Shaping a minibinder against an archaeal Roadblock/LAMTOR2 protein

An arginine sits midway along a helix of the target, its long charged side chain set among isoleucines, a leucine and an aspartate. This helix and the nearby strands and loops form the binding site on the Roadblock/LAMTOR2 domain-containing protein from Thorarchaeota archaeon.

Target sequence: MSTVIGDEWKSLFENNPGFQAFAVCKDGVIIWQTTNWDLVNEAKELAQAPDAAAQSVQVNKVKYSRVASSQESYIGTSGGDEGHFLMTLVQGKTWLMALVAPESLPELAIIDLSRSAIRLIDKV

Starting binder, 67 residues: DEEEEDEELFRRLVNLWNLFLRFLRKQYSSGRLSPATIESFLDQVRRFFEDLVDLIAERRARRAARQ

The predicted pose of the binder on its target:
């Protein structure tokens, strides 16, 4: 499981180097995250943000304001140089979470993250 | 203005994408579409968004030249 997730992160980053951080949240619990952020204490609230259509989320003390959301995705953008926070559903209650560089386009990045989510169906 | 219109266009397209993504997940979960077919759709959508980004960049360059 962790090898599969790590391989997908590597593939995602190779395909779009604008991704800066990555995590998998299952049933409100982080089961994998890159070492450059720690979502353990925030995971439960973040997992509920898409369904709640949260107007903003806090991720490692940075506020990301909602650009778009659905029951299967969330896109937030920071007002500063912090970039974008993205979520997309794998299946059930399993979410991919990612940070994307401020110069990158979240509209393209969410497509790339969704591809990773589909590749991980039944594997996490 | 045109800049606000471009940003709204992107937000609306992302919203439509989120609706289609829900549909694609259901097709994959039900076994109606294979992973390879879904990845092909995602590649086509990504190329479409790249073309849209290029169009917006051209619109921005044209606005800057008018100023």

Every structure and verdict here is computed, and none has been tested by experiment. The arginine is target R115, and the binder meets the site with two helices. Each step mutates the template, meaning the best design so far, and is compared with it. Residues not marked as the target's belong to the binder.

Q: In helix 1, F10 rests on target E107, and N18 touches target S70 and hydrogen-bonds to target S73. What does F10I+N18Q do?

A: It gives a predicted gain and becomes the template. I10 keeps the contact with target E107, while the longer Q18 both touches and hydrogen-bonds to target S73. Neither mutation can be credited separately.

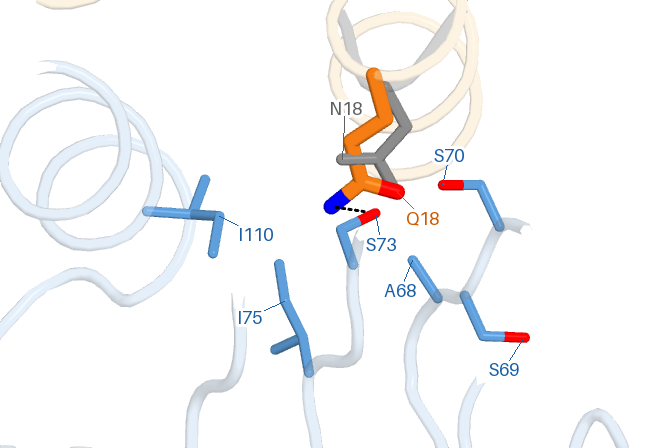
N18Q near target S70 and S73, with the old side chain gray, the new one orange and target residues blue. Each close-up shows one of several predicted models, with close polar atoms joined by dashes; the description keeps to bonds found in a majority of the models.

Q: In helix 2, R46 lies against target L108 and I111 and forms a salt bridge with target D112, while E50 touches target L108. How does R46Q+E50Q fare?

A: It is a poorer predicted binder, with no reliable placement on the target. Losing the arginine's charge and reach may matter, but the mutations are not separated here.

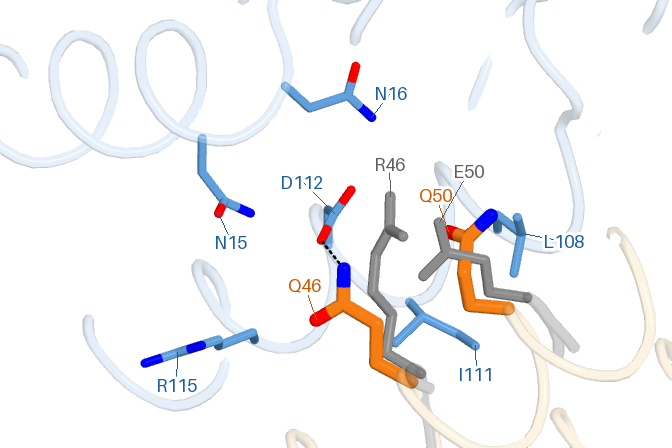
R46Q+E50Q near target L108, I111, D112 and R115.

Q: What if R46, the partner of target D112, is changed alone, by R46Y?

A: A predicted gain follows, and Y46 enters the template. The binder shifts, with Y46 lying against target I111, D112 and R115 and hydrogen-bonding to target D112. W17 gains contacts with target S114 and R115, while Q18 leaves target S73. A broad ring with a hydrogen-bond donor seems to more than replace the salt bridge.

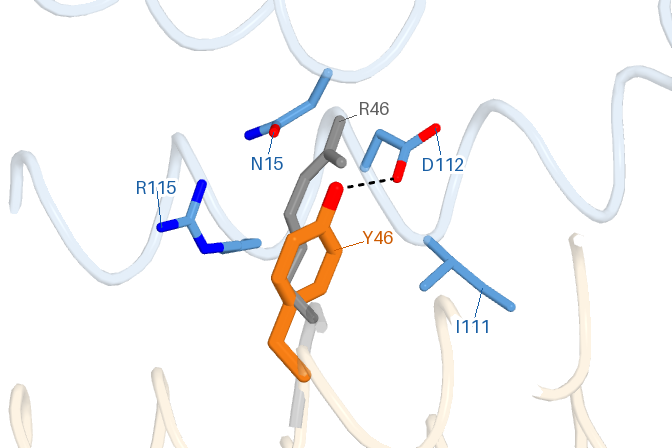
R46Y near target I111, D112 and R115, with the old binder overlaid on the new pose.

Q: Y28 in helix 1 touches target I121, and V53 in helix 2 touches target L108. What comes of Y28W+V53S?

A: The result is a predicted loss. The binder sits differently, and neither new residue keeps a steady hold. Both hydrophobic contacts are gone, though either mutation could be responsible.

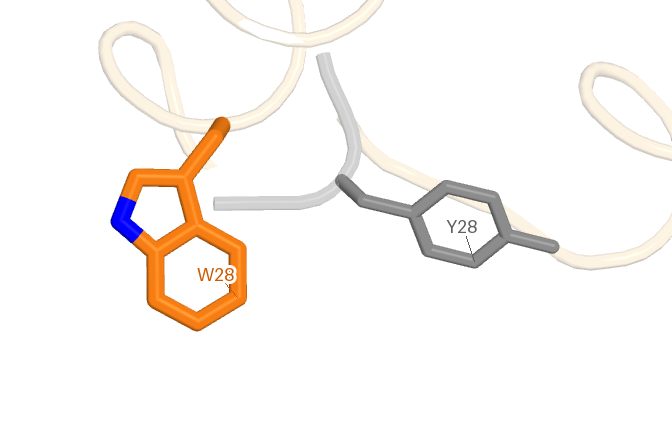
Y28W, with the old binder overlaid on the new pose and no target residue near enough to draw.

Q: E50 now only grazes target N15. How does E50Q do on its own?

A: It is a better predicted binder and is carried forward. Q50 hydrogen-bonds to target D112. The amide probably helps by offering a donor where glutamate put one negative charge near another.

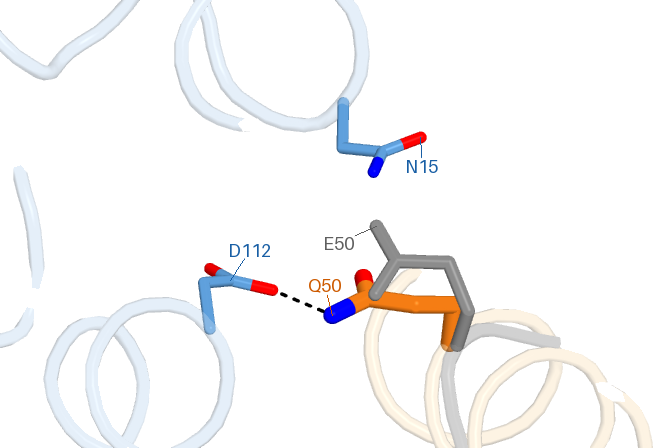
E50Q near target N15 and D112.

Q: E39 in helix 2 forms a salt bridge with target K123. What is the effect of E39D?

A: This step brings a predicted loss. D39 makes no lasting target contact, presumably because aspartate, though equally charged, is too short to reach the lysine.

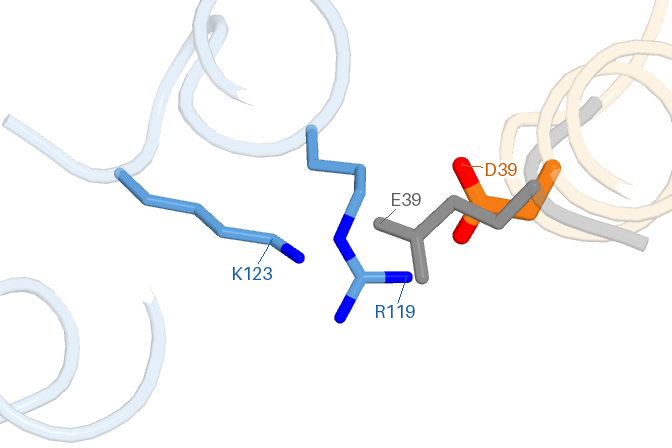
E39D near target R119 and K123.

Q: Y46 contacts target I111, D112 and R115, and both it and Q50 hydrogen-bond to target D112. What happens with Y46W+Q50K?

A: The pair yields a predicted gain and joins the template. W46 keeps the hydrogen bond and lies against target N15 and R115. K50 forms a salt bridge with target D112 and hydrogen-bonds to the backbone of target N15. R22 also pairs with target E72. A donor ring and a positive charge plausibly suit the aspartate, though their shares are unresolved.

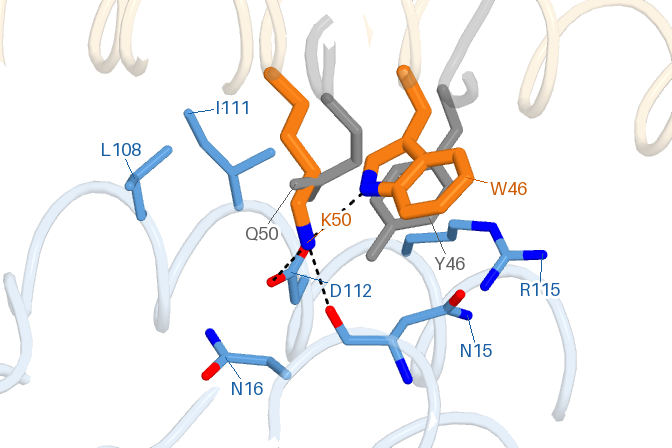
Y46W+Q50K near target N15, D112 and R115.

Q: V14 in helix 1 touches target E107, and V53 touches target L108. How does V14W+V53H compare?

A: It is a far poorer predicted binder. W14 reaches target A68, I75 and I110, H53 meets target L105, and the shifted binder loses W17's hold on target S114 and R115. The added bulk may push it out of place.

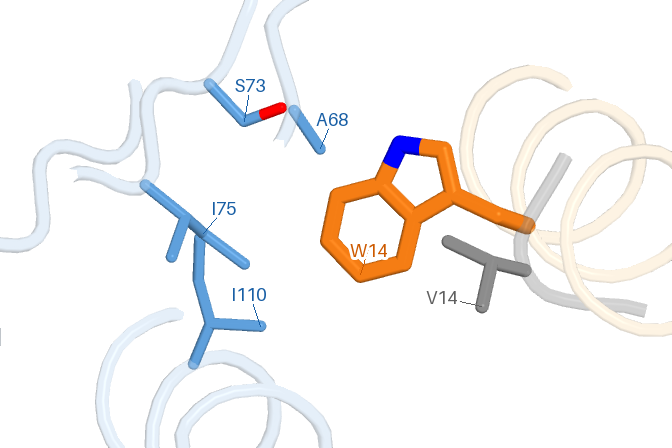
V14W near target A68, I75 and I110, with the old binder overlaid on the new pose.

Q: With V14 on target E107 and W46 contacting target N15, D112 and R115, what does V14W+W46Y bring?

A: The predicted loss is large. W14 adds target A68 and I110, Y46 trades target N15 for target I111, and W17 leaves target R115. Tyrosine served well earlier, so it cannot simply be blamed.

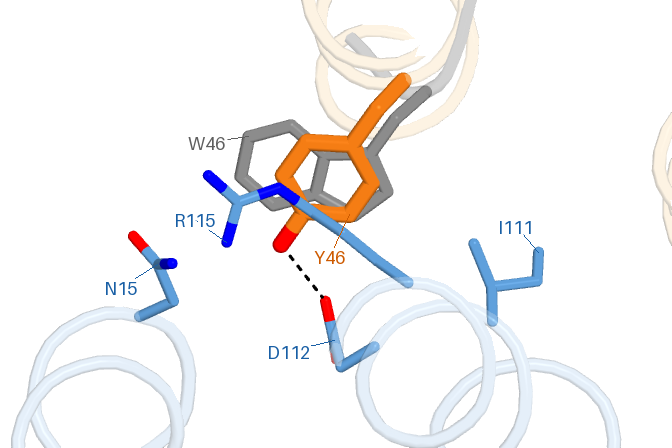
W46Y near target N15, I111, D112 and R115.

Q: What does V14W do alone to the position facing target E107?

A: It makes a poorer predicted binder. W14 still touches only target E107, and R22 loses some contact with target E72. The large ring apparently finds nothing useful that valine lacks.

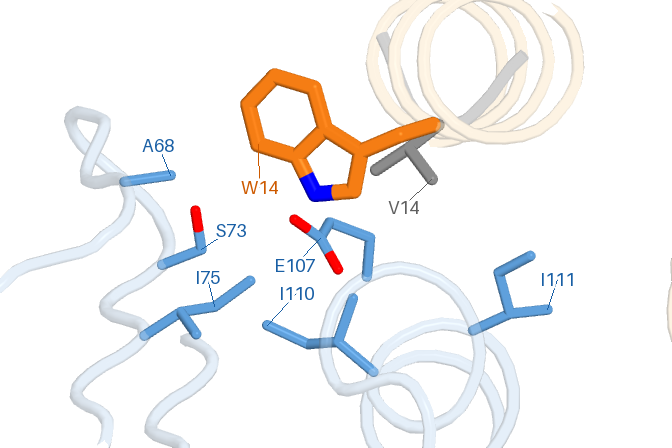
V14W near target I75, E107 and I110.

Q: E39 still pairs with target K123. How does E39D fare on the present template?

A: Predicted binding is about unchanged, and the template stays. D39 again has no steady partner. The salt bridge's value seems to depend on the rest of the interface, perhaps mattering less with W46 and K50 present.

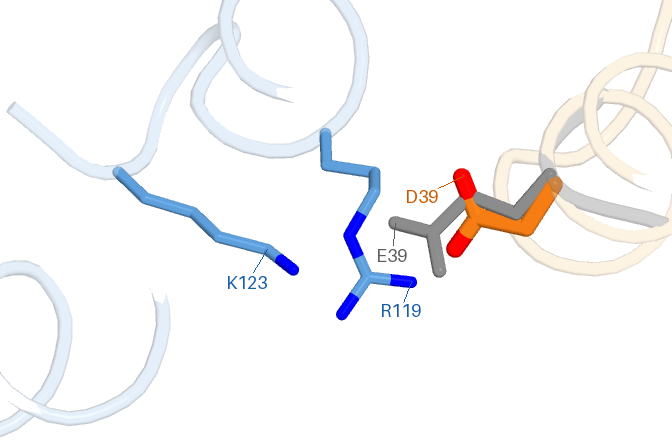
E39D beside target R119 and K123.

Q: K50 engages target D112 and the backbone of target N15. What follows from K50Q?

A: A predicted loss results. Q50 hydrogen-bonds to target D112 but lacks the salt bridge and the backbone bond. This isolates a benefit of lysine, and the progression from glutamate to glutamine to lysine suggests that positive charge suits this spot.

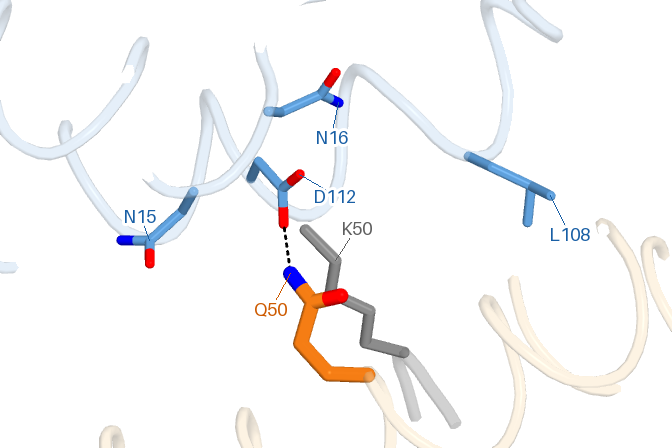
K50Q near target N15 and D112.

Q: V53 rests on target L108. What is the effect of V53H alone?

A: The design is a much poorer predicted binder. H53 meets target L105 instead, the binder shifts, and W17 loses target S114 and R115. A larger, more polar ring probably fits badly against the leucine, disturbing even the other binder helix.

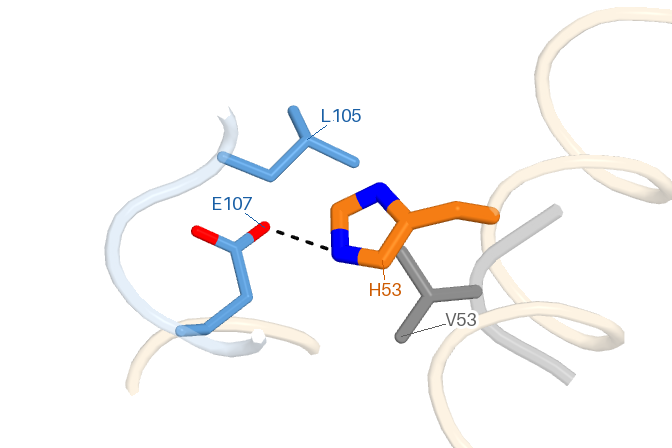
V53H near target L105 and E107, with the old binder overlaid on the new pose.

Q: V14 touches target E107 and Y28 touches target I121. Where does V14W+Y28F lead?

A: It leads to a large predicted loss and a shifted pose. W14 adds target I75 and I110, and F28 adds target I118, so more contact need not mean a better fit. V14W is the likelier cause, given its result alone.

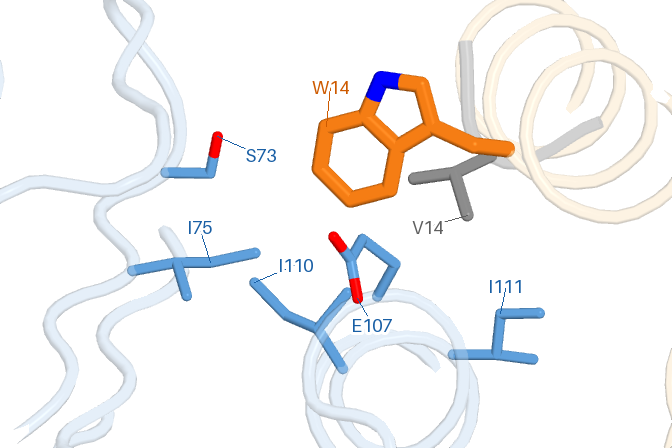
V14W near target I75, E107, I110 and I111.

Q: Y28 lies on target I121, while P35 in helix 2 has no steady target contact. What about Y28F+P35E?

A: There is no clear predicted change, so neither is kept. F28 touches target I118 and I121, and E35 forms a salt bridge with target K123. An exposed charge pair may add little because water competes for both partners.

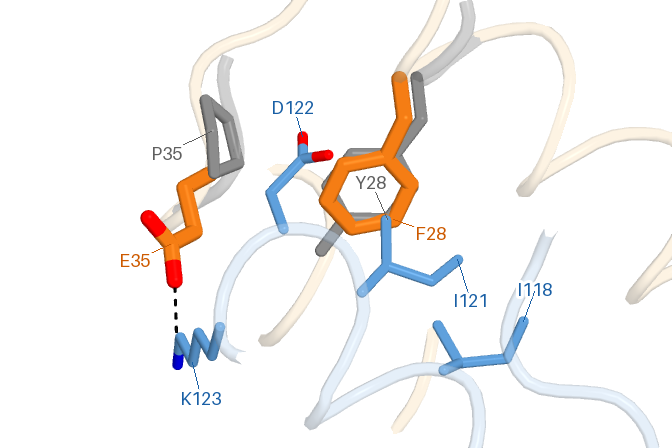
Y28F+P35E near target I118, I121 and K123.

Q: V14 meets target E107, and L21 in helix 1 lies against target S114 and I118. How does V14W+L21I turn out?

A: This is a poorer predicted binder. I21 keeps leucine's partners and W14 adds target A68, but W17 loses target R115. The outcome resembles V14W alone and says little about isoleucine.

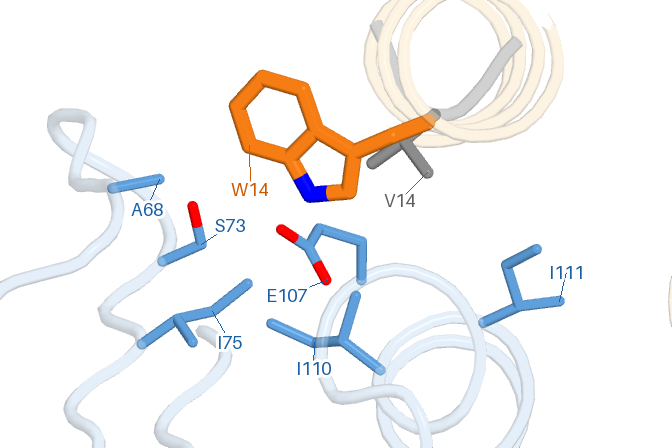
V14W near target A68, E107 and I110.

Q: Y28 touches target I121. What does Y28F do by itself?

A: Predicted binding stays roughly level, and the template keeps Y28. F28 contacts target I118 and I121, while E39 switches from target K123 to target R119. The hydroxyl appears dispensable on this hydrophobic patch.

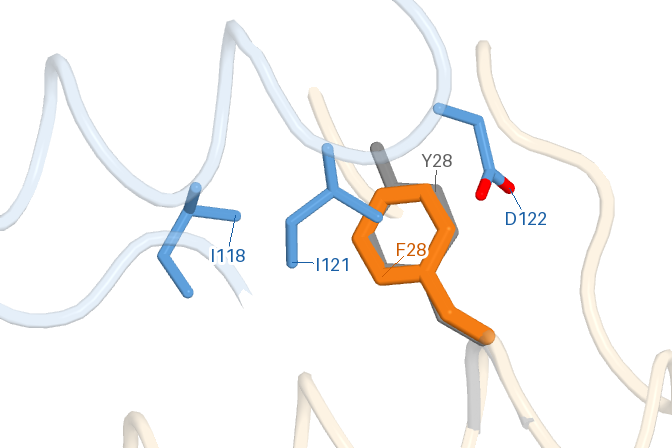
Y28F near target I118 and I121.

Q: In helix 1, W17 lies against target I111 and R115 and hydrogen-bonds to target S114, while L24 just brushes target I118. What results from W17T+L24A?

A: A large predicted loss results. T17 scarcely reaches target I111, and A24 has no steady contact. Removing the tryptophan's broad surface and ring donor is the likely cause, although L24A is not tested separately.

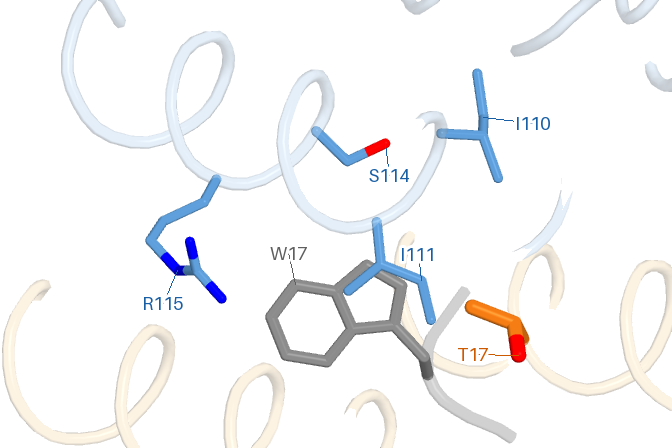
W17T near target I111, S114 and R115.

Q: F49 in helix 2 has no steady target contact in the template. What does F49S do?

A: It gives a far poorer predicted binder. S49 only grazes target L108 and I111, and W17 loses target S114 and R115. The position's own target contacts do not explain this, but the phenylalanine may brace the binder's helices and hold W17 in place.

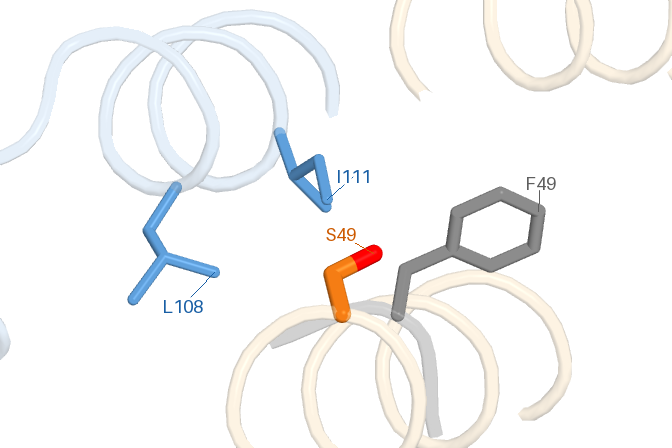
F49S near target L108 and I111, with the old binder overlaid on the new pose.

The best design overall is the template made in step 7, which differs from the start by F10I+N18Q+R46W+E50K. It is a far better predicted binder than the starting design, and its interface is modelled with confidence.

Final sequence: DEEEEDEELIRRLVNLWQLFLRFLRKQYSSGRLSPATIESFLDQVWRFFKDLVDLIAERRARRAARQ

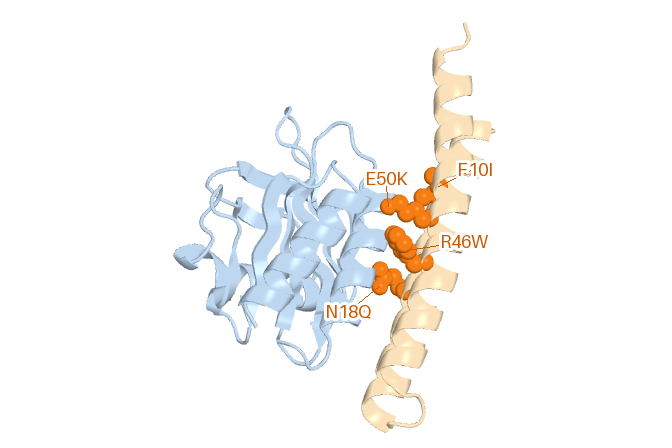
The final complex, with the target pale blue, the binder pale orange and the side chains that differ from the start as orange spheres.

The predictions favor a binder that covers the target helix from E107 to R119, centred on target D112 and R115. They favor an aromatic hydrogen-bond donor at binder position 46, lysine at 50 to engage target D112 and N15, and tryptophan at 17 across target I111, S114 and R115. Around this centre, the model places L21 and L42 against target I118 and forms salt bridges from D43 to target R115 and from R22 to target E72, though none of these is tested alone.

The predictions also favor small hydrophobic valines at 14 and 53, facing target E107 and L108, and phenylalanine at 49 as likely support. Position 28 accepts tyrosine or phenylalanine against target I121, and glutamate is the safer choice at 39. They argue against tryptophan at 14, histidine at 53, negative charge at 50, and small polar replacements for F49 and probably W17.